The target is 3-hydroxyacyl-[acyl-carrier-protein] dehydratase FabZ from Rickettsia africae.

Target sequence (residues written without a prefix): MIIDITEIMDWIPHRYPFLLVDRVLKIDPNKSITGIKNVTVNEPQFTGHFPARPVMPGVLMVEAMAQLAAVLVAKSLGSTKNKEVFLMTIENAKFRRIVQPGDTMYIHAVIDQQRANVWKFSSTVTVEGEIAAESKFTAMIKDKT

Starting antibody Fv (heavy chain H: and light chain L:, each numbered sequentially): VH: QVQLQESGPGLVKPSETLSLTCTVSGFSLDSSLWHWVRQAPGKGLEWLGVITSIGITNYNTPFTSRLTISVDTSKNQFSLKLSSVTAADTAVYYCARTGKSQFDHWGQGTLVTVSS VL: EIVLTQSPDFQSVTPKEKVTITCRASQSVRNFLHWYQQKPDQSPKLLIKHASELASGIPSRFSGSGSGTDFTLTINSLEAEDAATYYCQQFDNFEWTFGQGTKLEIK

Here is the predicted structure of the unmutated complex.
């Protein structure tokens, strides 16, 4: 099931310049999600990272994973909207290739475990079929008040 | 040198679960994507699914309800379980690696026959 | 789900002829498409990567073209050793799918 950017904005509160998921390509509620983030040169982080050579910051790839995970939780619960994400831990993060403007990040996340509003995820980013980043993380995901 | 070796029963009864393990030697599971691909006798290649060393999977759509791929990094192995098999699941099963988007290493393949 | 459809399924060809095999994707895969050759009782061998890049060690008589949904593998001046089954394979959307294959036989 494809979910466009306008529906994504109904499910999570993130906005420019800190909305880092463009589209959901596939979702299996309560299990997994695949989405994309197109990386373009006019994104604000590239003014400082780095002025002579634009490189997607690794920590923003983990943030994109977390935002996509929040969409998965929102869709799995079905009746809630505007999920906020508060990262608690980032574990085993590895960044295996440079990501730059012109790349499309394919972001894959699965739910490993859930207790109340605390969720554990595993996530991978691929670019052109190659692993660019992978991480496990724990997040508090709750409704925006 | 990277080597992949499939192991598991060569005969499975209908309605039971097909179970295979791929043992990887000469390379850590860490930096690559690990796949199961099958080929029925006289037929083409069919991608079943992929797993990363941290357990992220994606399955070919027809198999999403029956397929489980898992990884054991302590043994440098990844595994396939395909439930509710029929004669249509008779095939040579390959484990394989992609490092840079292409399949660059393959196991020898193991024939699994589904028959009563 | 992305489906790759190859044409033809089978072709009997004469050495030194030009052979064209097509692959059509059910939706755009951009240039995220590889071509493989598989001989009997062997694992597949990479021929063309990213639709048009010749893989290391592959003879220049092999070439690939196309993008989006329509792709072509060409063998200029077929040799006897080229008798094999050929597969296109896409890797877009975190999926790896194959076409049904094209078998080439030498007359």
């Amino acid at each position: 099931m494809i979910i466009d950017i306008t529906e994504i904005m109904d499910w999570i509160p993130h906005r420019y310049p800190f909305l880092l998921v463009d589209r959901v390509l596939k979702i299996d509620p309560n299990k997994s999600i695949t989405g994309i983030k197109n990386v373009t040169v006019n994104e604000p982080q590239f003014t400082g990272h780095f002025p002579a050579r634009p490189v997607m910051p690794g920590v923003l790839m983990v943030e994109a994973m977390a935002q996509l995970a929040a969409v998965l939780v929102a869709k799995s619960l079905g009746s809630t909207k505007n999920k906020e994400v508060f990262l608690m831990t980032i574990e085993n993060a590895k960044f295996r290739r440079i990501v730059q403007p012109g790349d499309t990040m394919y972001i894959h996340a699965v739910i490993d475990q859930q207790r109340a509003n605390v969720w554990k995820f595993s996530s991978t980013v691929t670019v052109e079929g190659e692993i660019a980043a992978e991480s496990k993380f724990t997040a508090m995901i709750k409704d925006k008040t | 040198q990277v080597q992949l070796q499939e192991s598991g029963p060569g005969l499975v009864k209908p309605s039971e679960t097909l179970s295979l393990t791929c043992t990887v030697s000469g390379f850590s599971l860490d930096s690559s994507l690990w796949h199961w691909v099958r080929q029925a006798p006289g037929k083409g290649l069919e991608w079943l699914g992929v797993i990363t060393s941290i357990g992220i999977t994606n399955y070919n759509t027809p198999f999403t309800s029956r397929l489980t791929i898992s990884v054991d990094t302590s043994k440098n192995q990844f595994s396939l379980k395909l439930s509710s098999v029929t004669a249509a699941d008779t095939a040579v099963y390959y484990c394989a690696r992609t490092g840079k988007s292409q399949f660059d290493h393959w196991g020898q393949g193991t024939l699994v026959t589904v028959s009563s | 789900e992305i489906v790759l459809t190859q044409s033809p399924d089978f072709q009997s060809v004469t050495p030194k002829e030009k052979v064209t095999i097509t692959c059509r994707a059910s939706q755009s895969v951009r240039n995220f498409l590889h071509w493989y050759q598989q001989k009997p009782d062997q694992s597949p061998k990479l021929l063309i990567k990213h639709a048009s890049e010749l893989a290391s060690g592959i003879p220049s008589r092999f070439s690939g073209s196309g993008s989006g949904t329509d792709f072509t593998l060409t063998i200029n001046s077929l040799e006897a050793e080229d008798a094999a089954t050929y597969y296109c394979q896409q890797f877009d959307n975190f999926e790896w799918t194959f076409g049904q294959g094209t078998k080439l036989e030498i007359k």

Every structure and every effect on binding described here comes from computed models of the complex, with nothing measured.

Round 1. What does H:I56Q + L:D92V do to the starting design, our first baseline?

Prediction: The pair is predicted to weaken binding greatly. In the baseline, H:I56 in CDR-H2 rests against the target strand residues H108, V110, S122 and T124, while L:D92 in CDR-L3 hydrogen-bonds to Y106. Glutamine brings a polar amide to a packing site, and valine has no side-chain group for hydrogen bonding. Either could be costly, but the variant cannot be placed reliably on the target. The baseline stays.

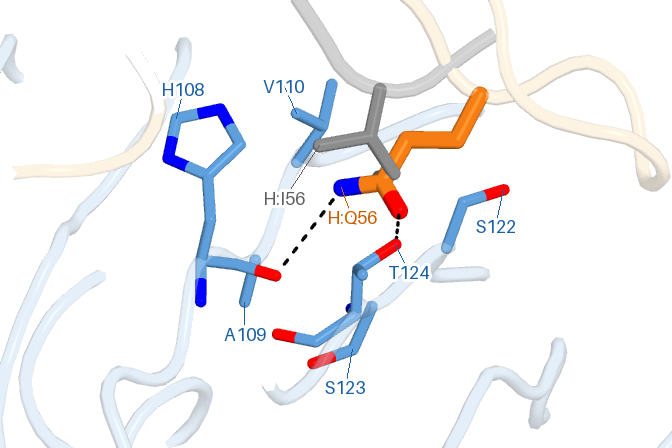
H:I56Q is shown with the old side chain in gray, the new one in orange, and target residues including H108, V110, S122 and T124 in blue. Dashes in these pictures mark polar contacts in a single prediction; the discussion ignores those that don't recur across predictions.

Round 2. How does the baseline respond to H:K100R + L:F91N?

Prediction: These mutations are predicted to be very damaging and are dropped. H:K100 in CDR-H3 only grazes E130, and L:F91 in CDR-L3 lies against E128. Arginine keeps the positive charge, whereas asparagine replaces an aromatic ring with a small amide. That is the larger chemical change, though without a dependable model of the complex the blame cannot be assigned.

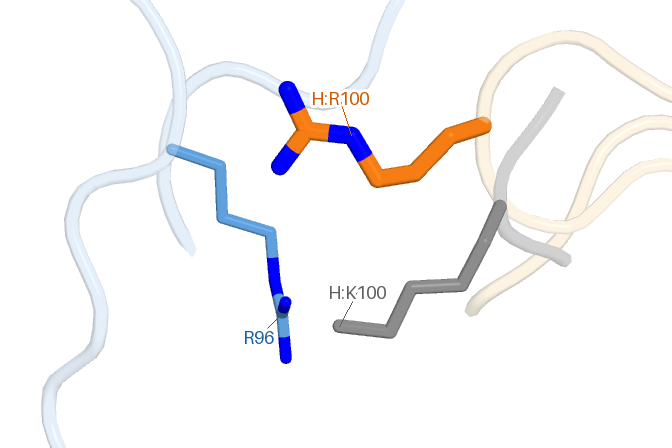
H:K100R appears with target R96, the old binder overlaid on the new pose.

Round 3. What follows from changing CDR-L3 with L:N93V + L:F94W + L:W96S?

Prediction: Binding is predicted to weaken, so the baseline stands. Originally L:N93 contacts Y106, L:F94 covers H108 and T126, and L:W96 sits against G129. Enlarging one ring while removing another may spoil the fit of this loop, but the new arrangement is too uncertain to tell.

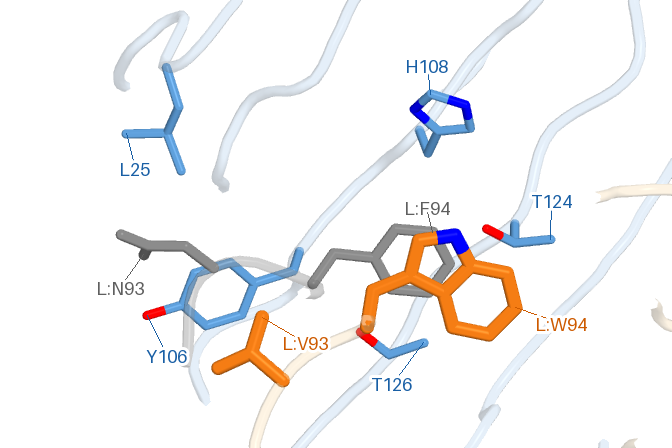
L:F94W and L:N93V are drawn with target L25, Y106, H108, T124 and T126.

Round 4. What happens when histidines come in through H:L33H + L:F91H + L:W96H?

Prediction: The set is predicted to weaken binding sharply and is not kept. H:L33 in CDR-H1 meets I131, while L:F91 and L:W96 lie along the target loop at E128 and G129. Histidine is more polar than any of the residues it replaces, so lost hydrophobic packing is a reasonable guess. No trustworthy placement emerges to check it.

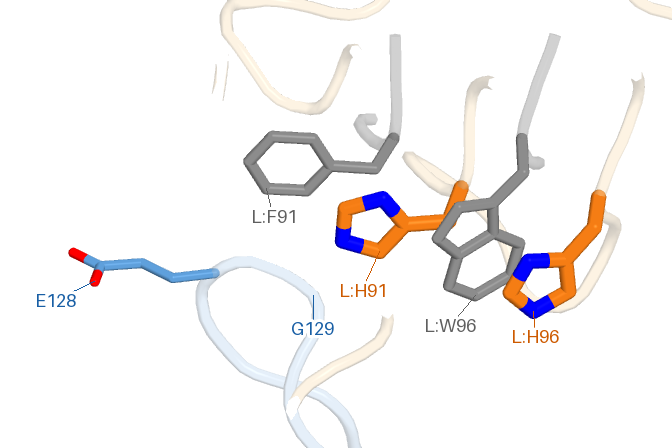
L:F91H and L:W96H are seen beside target E128 and G129.

Round 5. What is the effect of L:F32M alone?

Prediction: It is predicted to be tolerated, leaving binding about the same. Methionine at this CDR-L1 position leans on E128 as phenylalanine does, which suggests that the ring is not essential. Elsewhere, H:D30 gains a salt bridge to R96 and L:D92 a backbone hydrogen bond to Y106, while L:N93 loses its packing against Y106. The baseline keeps L:F32.

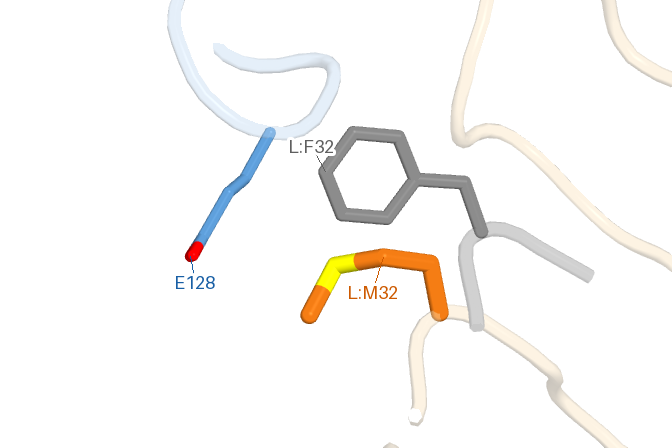
L:F32M is shown next to target E128.

Round 6. And if that mutation is part of H:I54G + H:S101G + L:F32M?

Prediction: This combination is predicted to be severely damaging and is set aside. In the baseline, H:I54 in CDR-H2 contacts E134, and H:S101 in CDR-H3 contacts G129. Since L:F32M is tolerated alone, suspicion falls on one or both glycines, which remove side chains and loosen the backbone. The variant has no reliable bound structure to separate their effects.

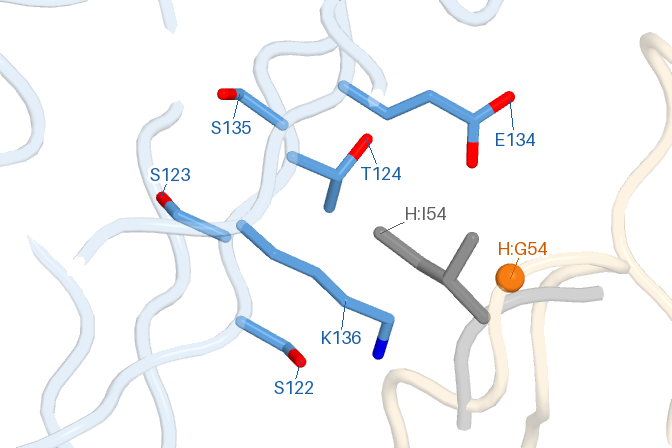
H:I54G is drawn with target S122 to T124 and E134 to K136.

Round 7. Where does H:K100R + L:R30G + L:D92Y take the design?

Prediction: Much weaker binding is predicted, and the baseline is unchanged. H:K100 brushes E130, L:R30 in CDR-L1 brushes T104 and Y106, and L:D92 hydrogen-bonds to Y106. The light-chain mutations remove charges and redistribute bulk near Y106, but where the new side chains settle is unclear. H:K100R and replacement of L:D92 each recur from earlier unfavorable sets, though neither is tested alone.

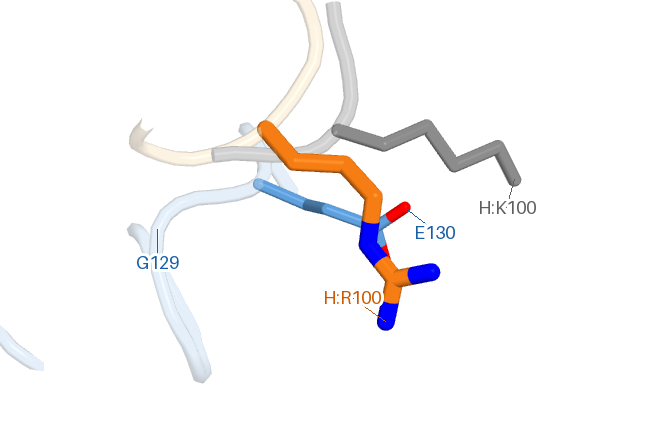
H:K100R is shown with target G129 and E130.

Round 8. What difference does one carbon make in H:I56V?

Prediction: The mutation is predicted to strengthen binding. Isoleucine reaches H108, V110, S122 and T124, whereas valine lies along S122, S123 and T124. Around it, H:I54 gains contact with S135, H:S31 meets R96, and H:D30 forms a salt bridge with R96. A shorter side chain that is still branched and hydrophobic may let the heavy-chain loops sit more snugly on the strands. H:I56V enters the baseline.

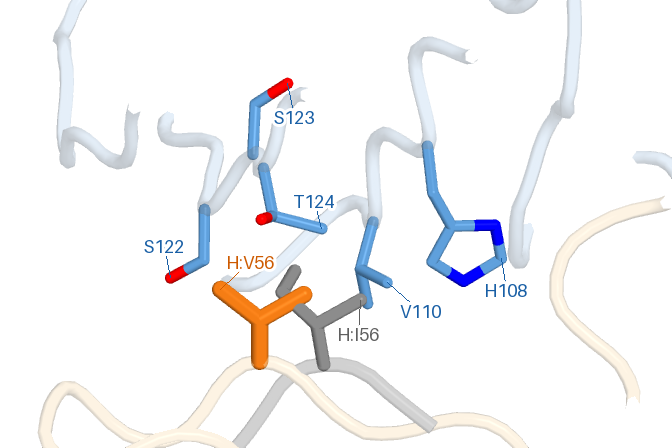
H:I56V appears among target H108, V110, S122, S123 and T124.

Round 9. How does H:L33F + H:V56A + H:T98S compare with this baseline?

Prediction: It is predicted to weaken binding and is not carried forward. H:L33 now only skims G129, while phenylalanine reaches T124, T126 and I131. Alanine, however, keeps just a trace of valine's contact with S122 to T124, and H:98 has no stable target contact as either residue. The backbone hydrogen bond from H:T57 to H108 and the salt bridge from H:D30 to K94 also disappear. Alanine may simply be too small for this site.

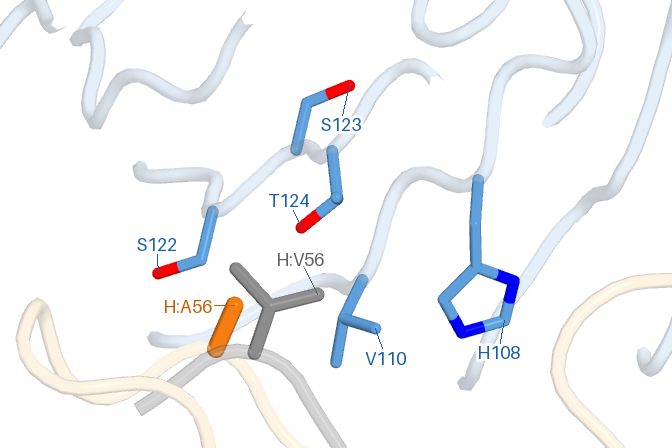
H:V56A is drawn against target H108, V110 and S122 to T124.

Round 10. What comes of H:S31G + H:L33F, both in CDR-H1?

Prediction: This pair is predicted to be advantageous, and both mutations join the baseline. Phenylalanine again trades leucine's faint contact with G129 for packing across T124, T126 and I131, whose methyl groups suit an aromatic ring. Glycine gives up serine's packing against R96, while H:D30 loses its bridge to K94 and L:F91 its contact with E128. The ring plausibly outweighs these losses, although glycine's flexibility may contribute too.

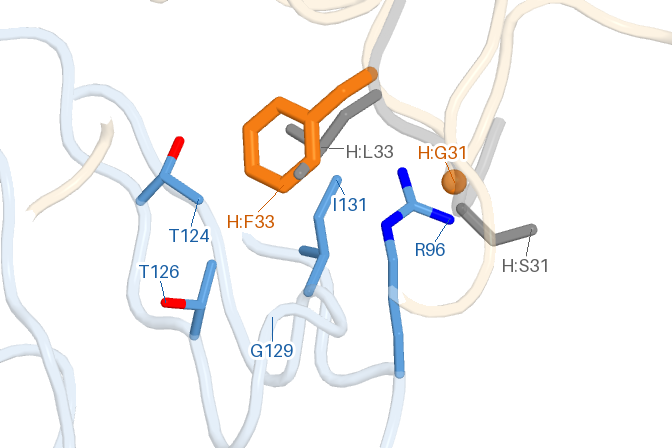
H:L33F and H:S31G are shown with target R96, T124, T126, G129 and I131.

Round 11. What would you expect from H:T52N + H:S53Q + L:E95M?

Prediction: The mutations are predicted to be damaging, so the baseline holds. In CDR-H2, H:T52 hydrogen-bonds to E134. Asparagine loses that bond, while H:Q53 makes one to E134 where serine has only a glancing contact. In CDR-L3, methionine removes the salt bridge from L:E95 to K26. Moving the hydrogen bond may do too little to offset that lost charge pair, even with H:D30 bridging to K94 again.

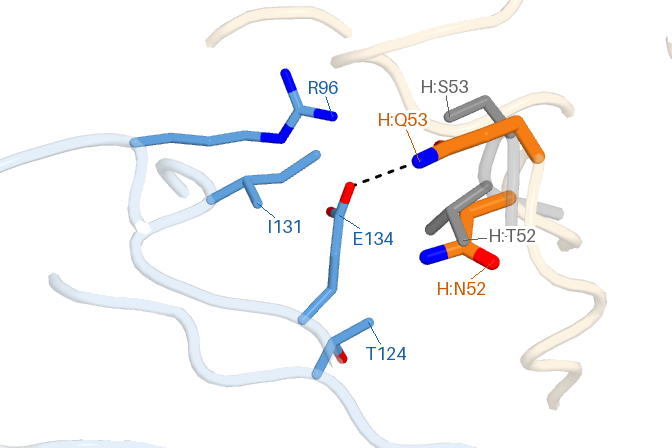
H:T52N and H:S53Q appear with target R96, T124, I131 and E134.

Round 12. How does H:S101G + L:F32M + L:F94Y fare?

Prediction: Binding is predicted to strengthen, and this variant becomes the baseline. L:Y94 keeps phenylalanine's contacts with Y106, H108, T124 and T126, extends to T34 and I107, and hydrogen-bonds to the backbone of Y106, T124 and T126. H:101 remains at the fringe of G129. Methionine loses the contact that L:F32 now makes with Y106 and only brushes E128 and G129. The visible gains center on the tyrosine, but its contribution is not isolated.

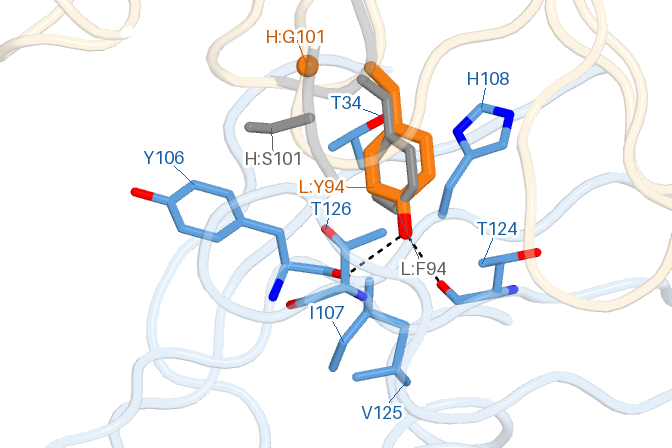
L:F94Y and H:S101G are drawn with target T34, Y106 to H108 and T124 to T126.

Round 13. What does H:G99E + H:K100R + L:Y94F change?

Prediction: The set is predicted to be tolerated, with no clear gain, and is not adopted. H:E99 loses glycine's slight contact with G129 and E130, while H:R100 adds a salt bridge to lysine's packing against E130. L:F94 retains the ring contacts but lacks the hydroxyl's hydrogen bonds. Gains and losses may cancel, or those bonds may matter little. Arginine at H:100 is evidently acceptable in this setting.

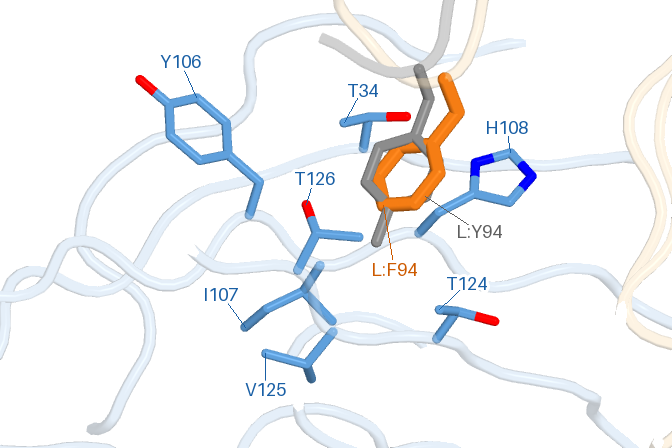
L:Y94F is seen among target T34, Y106, I107, H108, T124 and T126.

Round 14. What is the result of H:F33W + H:T57N?

Prediction: The pair is predicted to weaken binding, leaving the baseline in place. Tryptophan covers T124, T126 and I131 just as phenylalanine does, and H:57 in CDR-H2 keeps its backbone hydrogen bond to H108, so the direct contacts explain little. Nearby, H:D30 loses its packing against R96 and approaches the like-charged E134. The larger ring may be nudging CDR-H1 out of position.

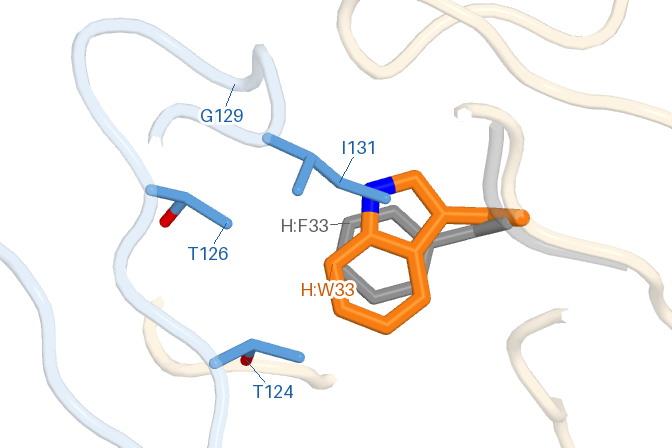
H:F33W is shown beside target T124, T126, G129 and I131.

Round 15. How does the interface take H:G31H + H:I54N + H:G55E?

Prediction: These mutations are predicted to be highly damaging and are discarded. Where the glycines hardly reach the target, H:H31 hydrogen-bonds to R96 and H:E55 forms a salt bridge with K136. H:N54 keeps the E134 contact and the backbone bond to K136, but packs against K136 in place of S135. Meanwhile H:D30 loses both its packing and its salt bridge with R96. The new polar contacts may not repay that loss and the cost of shedding water.

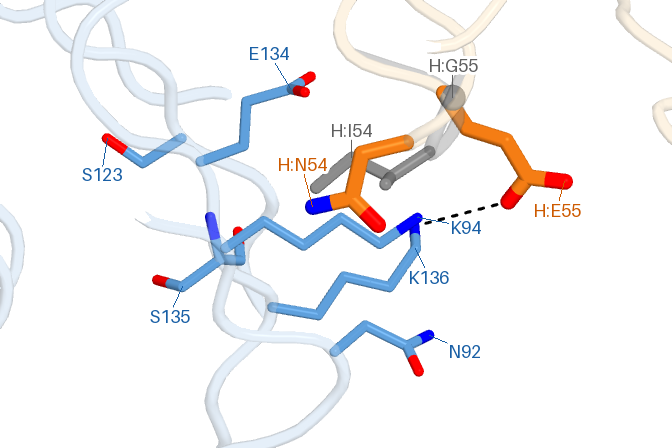
H:I54N and H:G55E appear with target N92, K94, S123 and E134 to K136.

Round 16. What about L:M32F + L:F91Y + L:Y94F, all in the light chain?

Prediction: Together they are predicted to strengthen binding slightly, and they pass into the baseline. L:F32 rests on E128 and G129, which methionine only grazes. L:Y91 has a lighter contact with G129 than phenylalanine does, and L:F94 keeps its packing without tyrosine's hydrogen bonds. In the heavy chain, H:T52 gains packing against E134, and H:I54 against N92 and K94. The small benefit may be shared among these adjustments, and the hydroxyl at L:94 again looks dispensable.

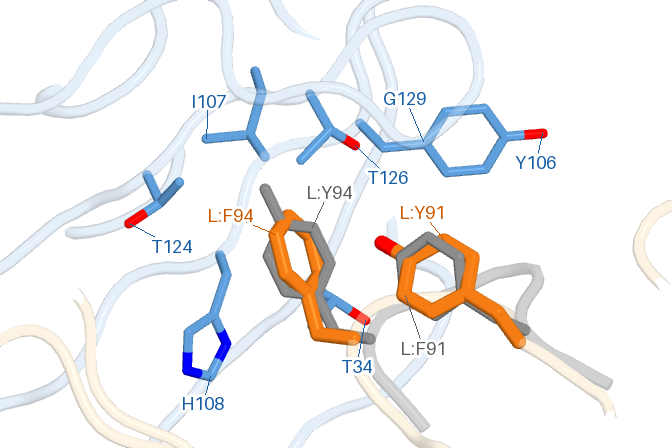
L:Y94F and L:F91Y are drawn with target T34, Y106, H108, T124, T126 and G129.

Round 17. Which way does H:S32D + H:F33L + H:I54L move the design?

Prediction: Binding is predicted to weaken greatly, so none of these is kept. Leucine at H:33 holds I131 but lets go of T124 and T126. H:L54 stays against E134 and S135 and adds a backbone bond to S122, yet loses N92 and K94. H:D32, like serine, scarcely meets I131, but it adds negative charge to a loop whose H:D30 now lies near E134. Reduced packing and charge repulsion could both contribute.

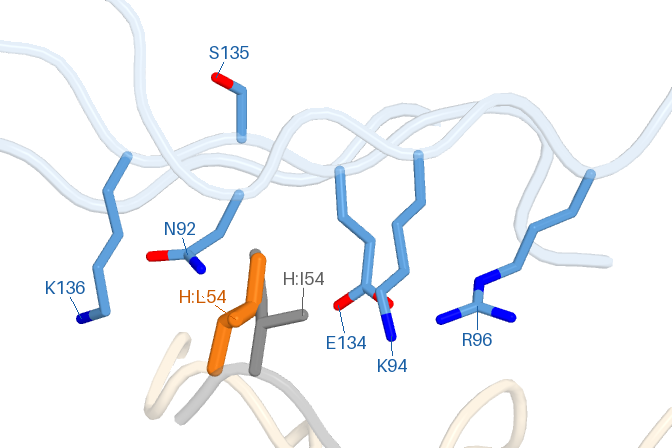
H:I54L is shown with target N92, K94, R96 and E134 to K136.

Round 18. What happens with H:I54E + L:F32L + L:Y91Q?

Prediction: The combination is predicted to be very damaging, and the baseline remains. H:E54 replaces isoleucine's packing against N92 and K94 with a hydrogen bond and a salt bridge, and leaves S135. L:L32 keeps E128 but loses G129, while L:Q91 bonds to the backbone of E128. The hydrogen bond from H:S53 to R96 is also lost. As in round 15, added polar contacts seem a poor exchange for nonpolar packing.

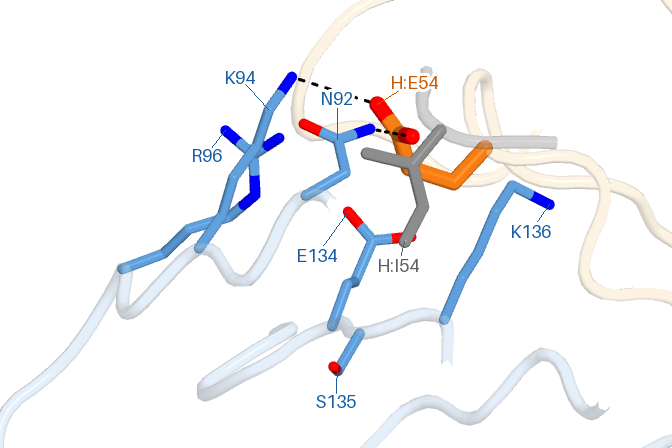
H:I54E appears among target N92, K94, R96, E134, S135 and K136.

Round 19. How does the baseline respond to H:D30W + H:G31Y + H:K100T?

Prediction: This set is predicted to weaken binding severely and is not adopted. In the baseline, H:D30 lies against R96 and pairs with its charge, H:G31 skims R96 and I131, and H:K100 rests on E130. The mutations remove complementary charges and put bulky rings into CDR-H1. Crowding and lost attraction are plausible causes, but the modelled complex is too uncertain to show either.

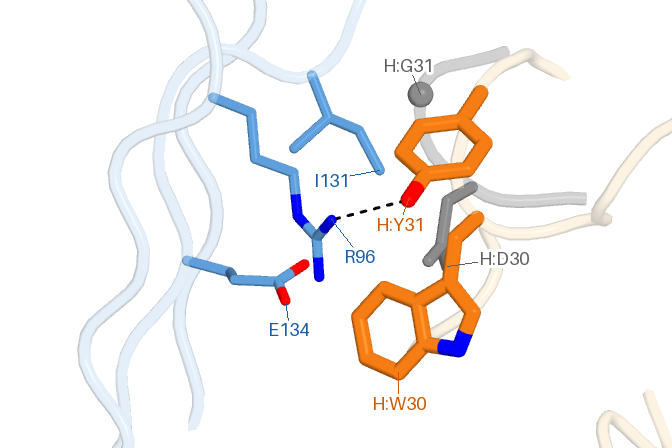
H:G31Y and H:D30W are drawn with target R96, I131 and E134, the old binder overlaid on the new pose.

The best design overall is the baseline from round 16, which is predicted to bind far more strongly than the start. It differs from the start by H:S31G + H:L33F + H:I56V + H:S101G + L:F91Y.

Final sequence: VH: QVQLQESGPGLVKPSETLSLTCTVSGFSLDGSFWHWVRQAPGKGLEWLGVITSIGVTNYNTPFTSRLTISVDTSKNQFSLKLSSVTAADTAVYYCARTGKGQFDHWGQGTLVTVSS VL: EIVLTQSPDFQSVTPKEKVTITCRASQSVRNFLHWYQQKPDQSPKLLIKHASELASGIPSRFSGSGSGTDFTLTINSLEAEDAATYYCQQYDNFEWTFGQGTKLEIK

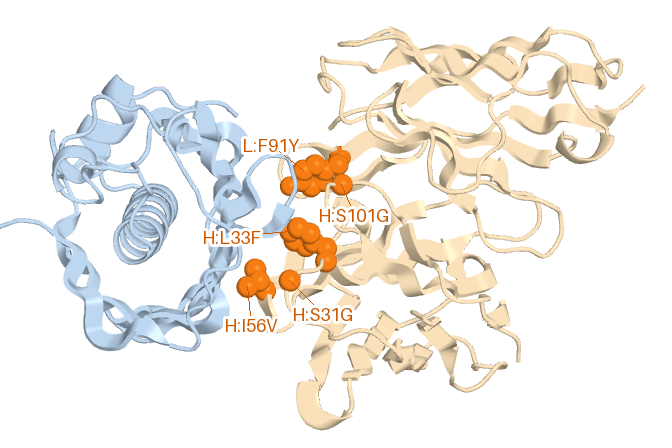
The whole final complex is shown with the target in pale blue, the binder in pale orange, and the side chains that differ from the start as orange spheres.

Against this face of FabZ, the predictions favor well-sized hydrophobic side chains laid across the strands. The clearest case is valine at H:56, against S122 and S123, which is predicted to outperform isoleucine with no other change. The other preferences are mostly inferred from combined mutations: phenylalanine at H:33 over T124, T126 and I131, isoleucine at H:54 across N92, K94, E134 and S135, and phenylalanine or tyrosine at L:94 against T34, Y106 to H108, T124 and T126. Beside the E128 and G129 loop, the favored designs have phenylalanine or methionine at L:32, phenylalanine or tyrosine at L:91, and tryptophan at L:96.

Around that packing, they keep matched polar partners: H:D30 and H:S53 with R96, H:T52 with E134, a basic H:100 by E130, L:N93 with T34, and L:E95 with K26. Backbone hydrogen bonds link H:54 to K136 and H:57 to H108, and glycine is accommodated at H:31 and H:101.

The predictions disfavor sets that put alanine or glutamine at H:56, replace H:I54 even with leucine, exchange H:F33 for leucine or tryptophan, place small polar residues at L:91 or L:96, or crowd H:30 and H:31 with rings. They also give little reason to trade established packing for an extra hydrogen bond or salt bridge.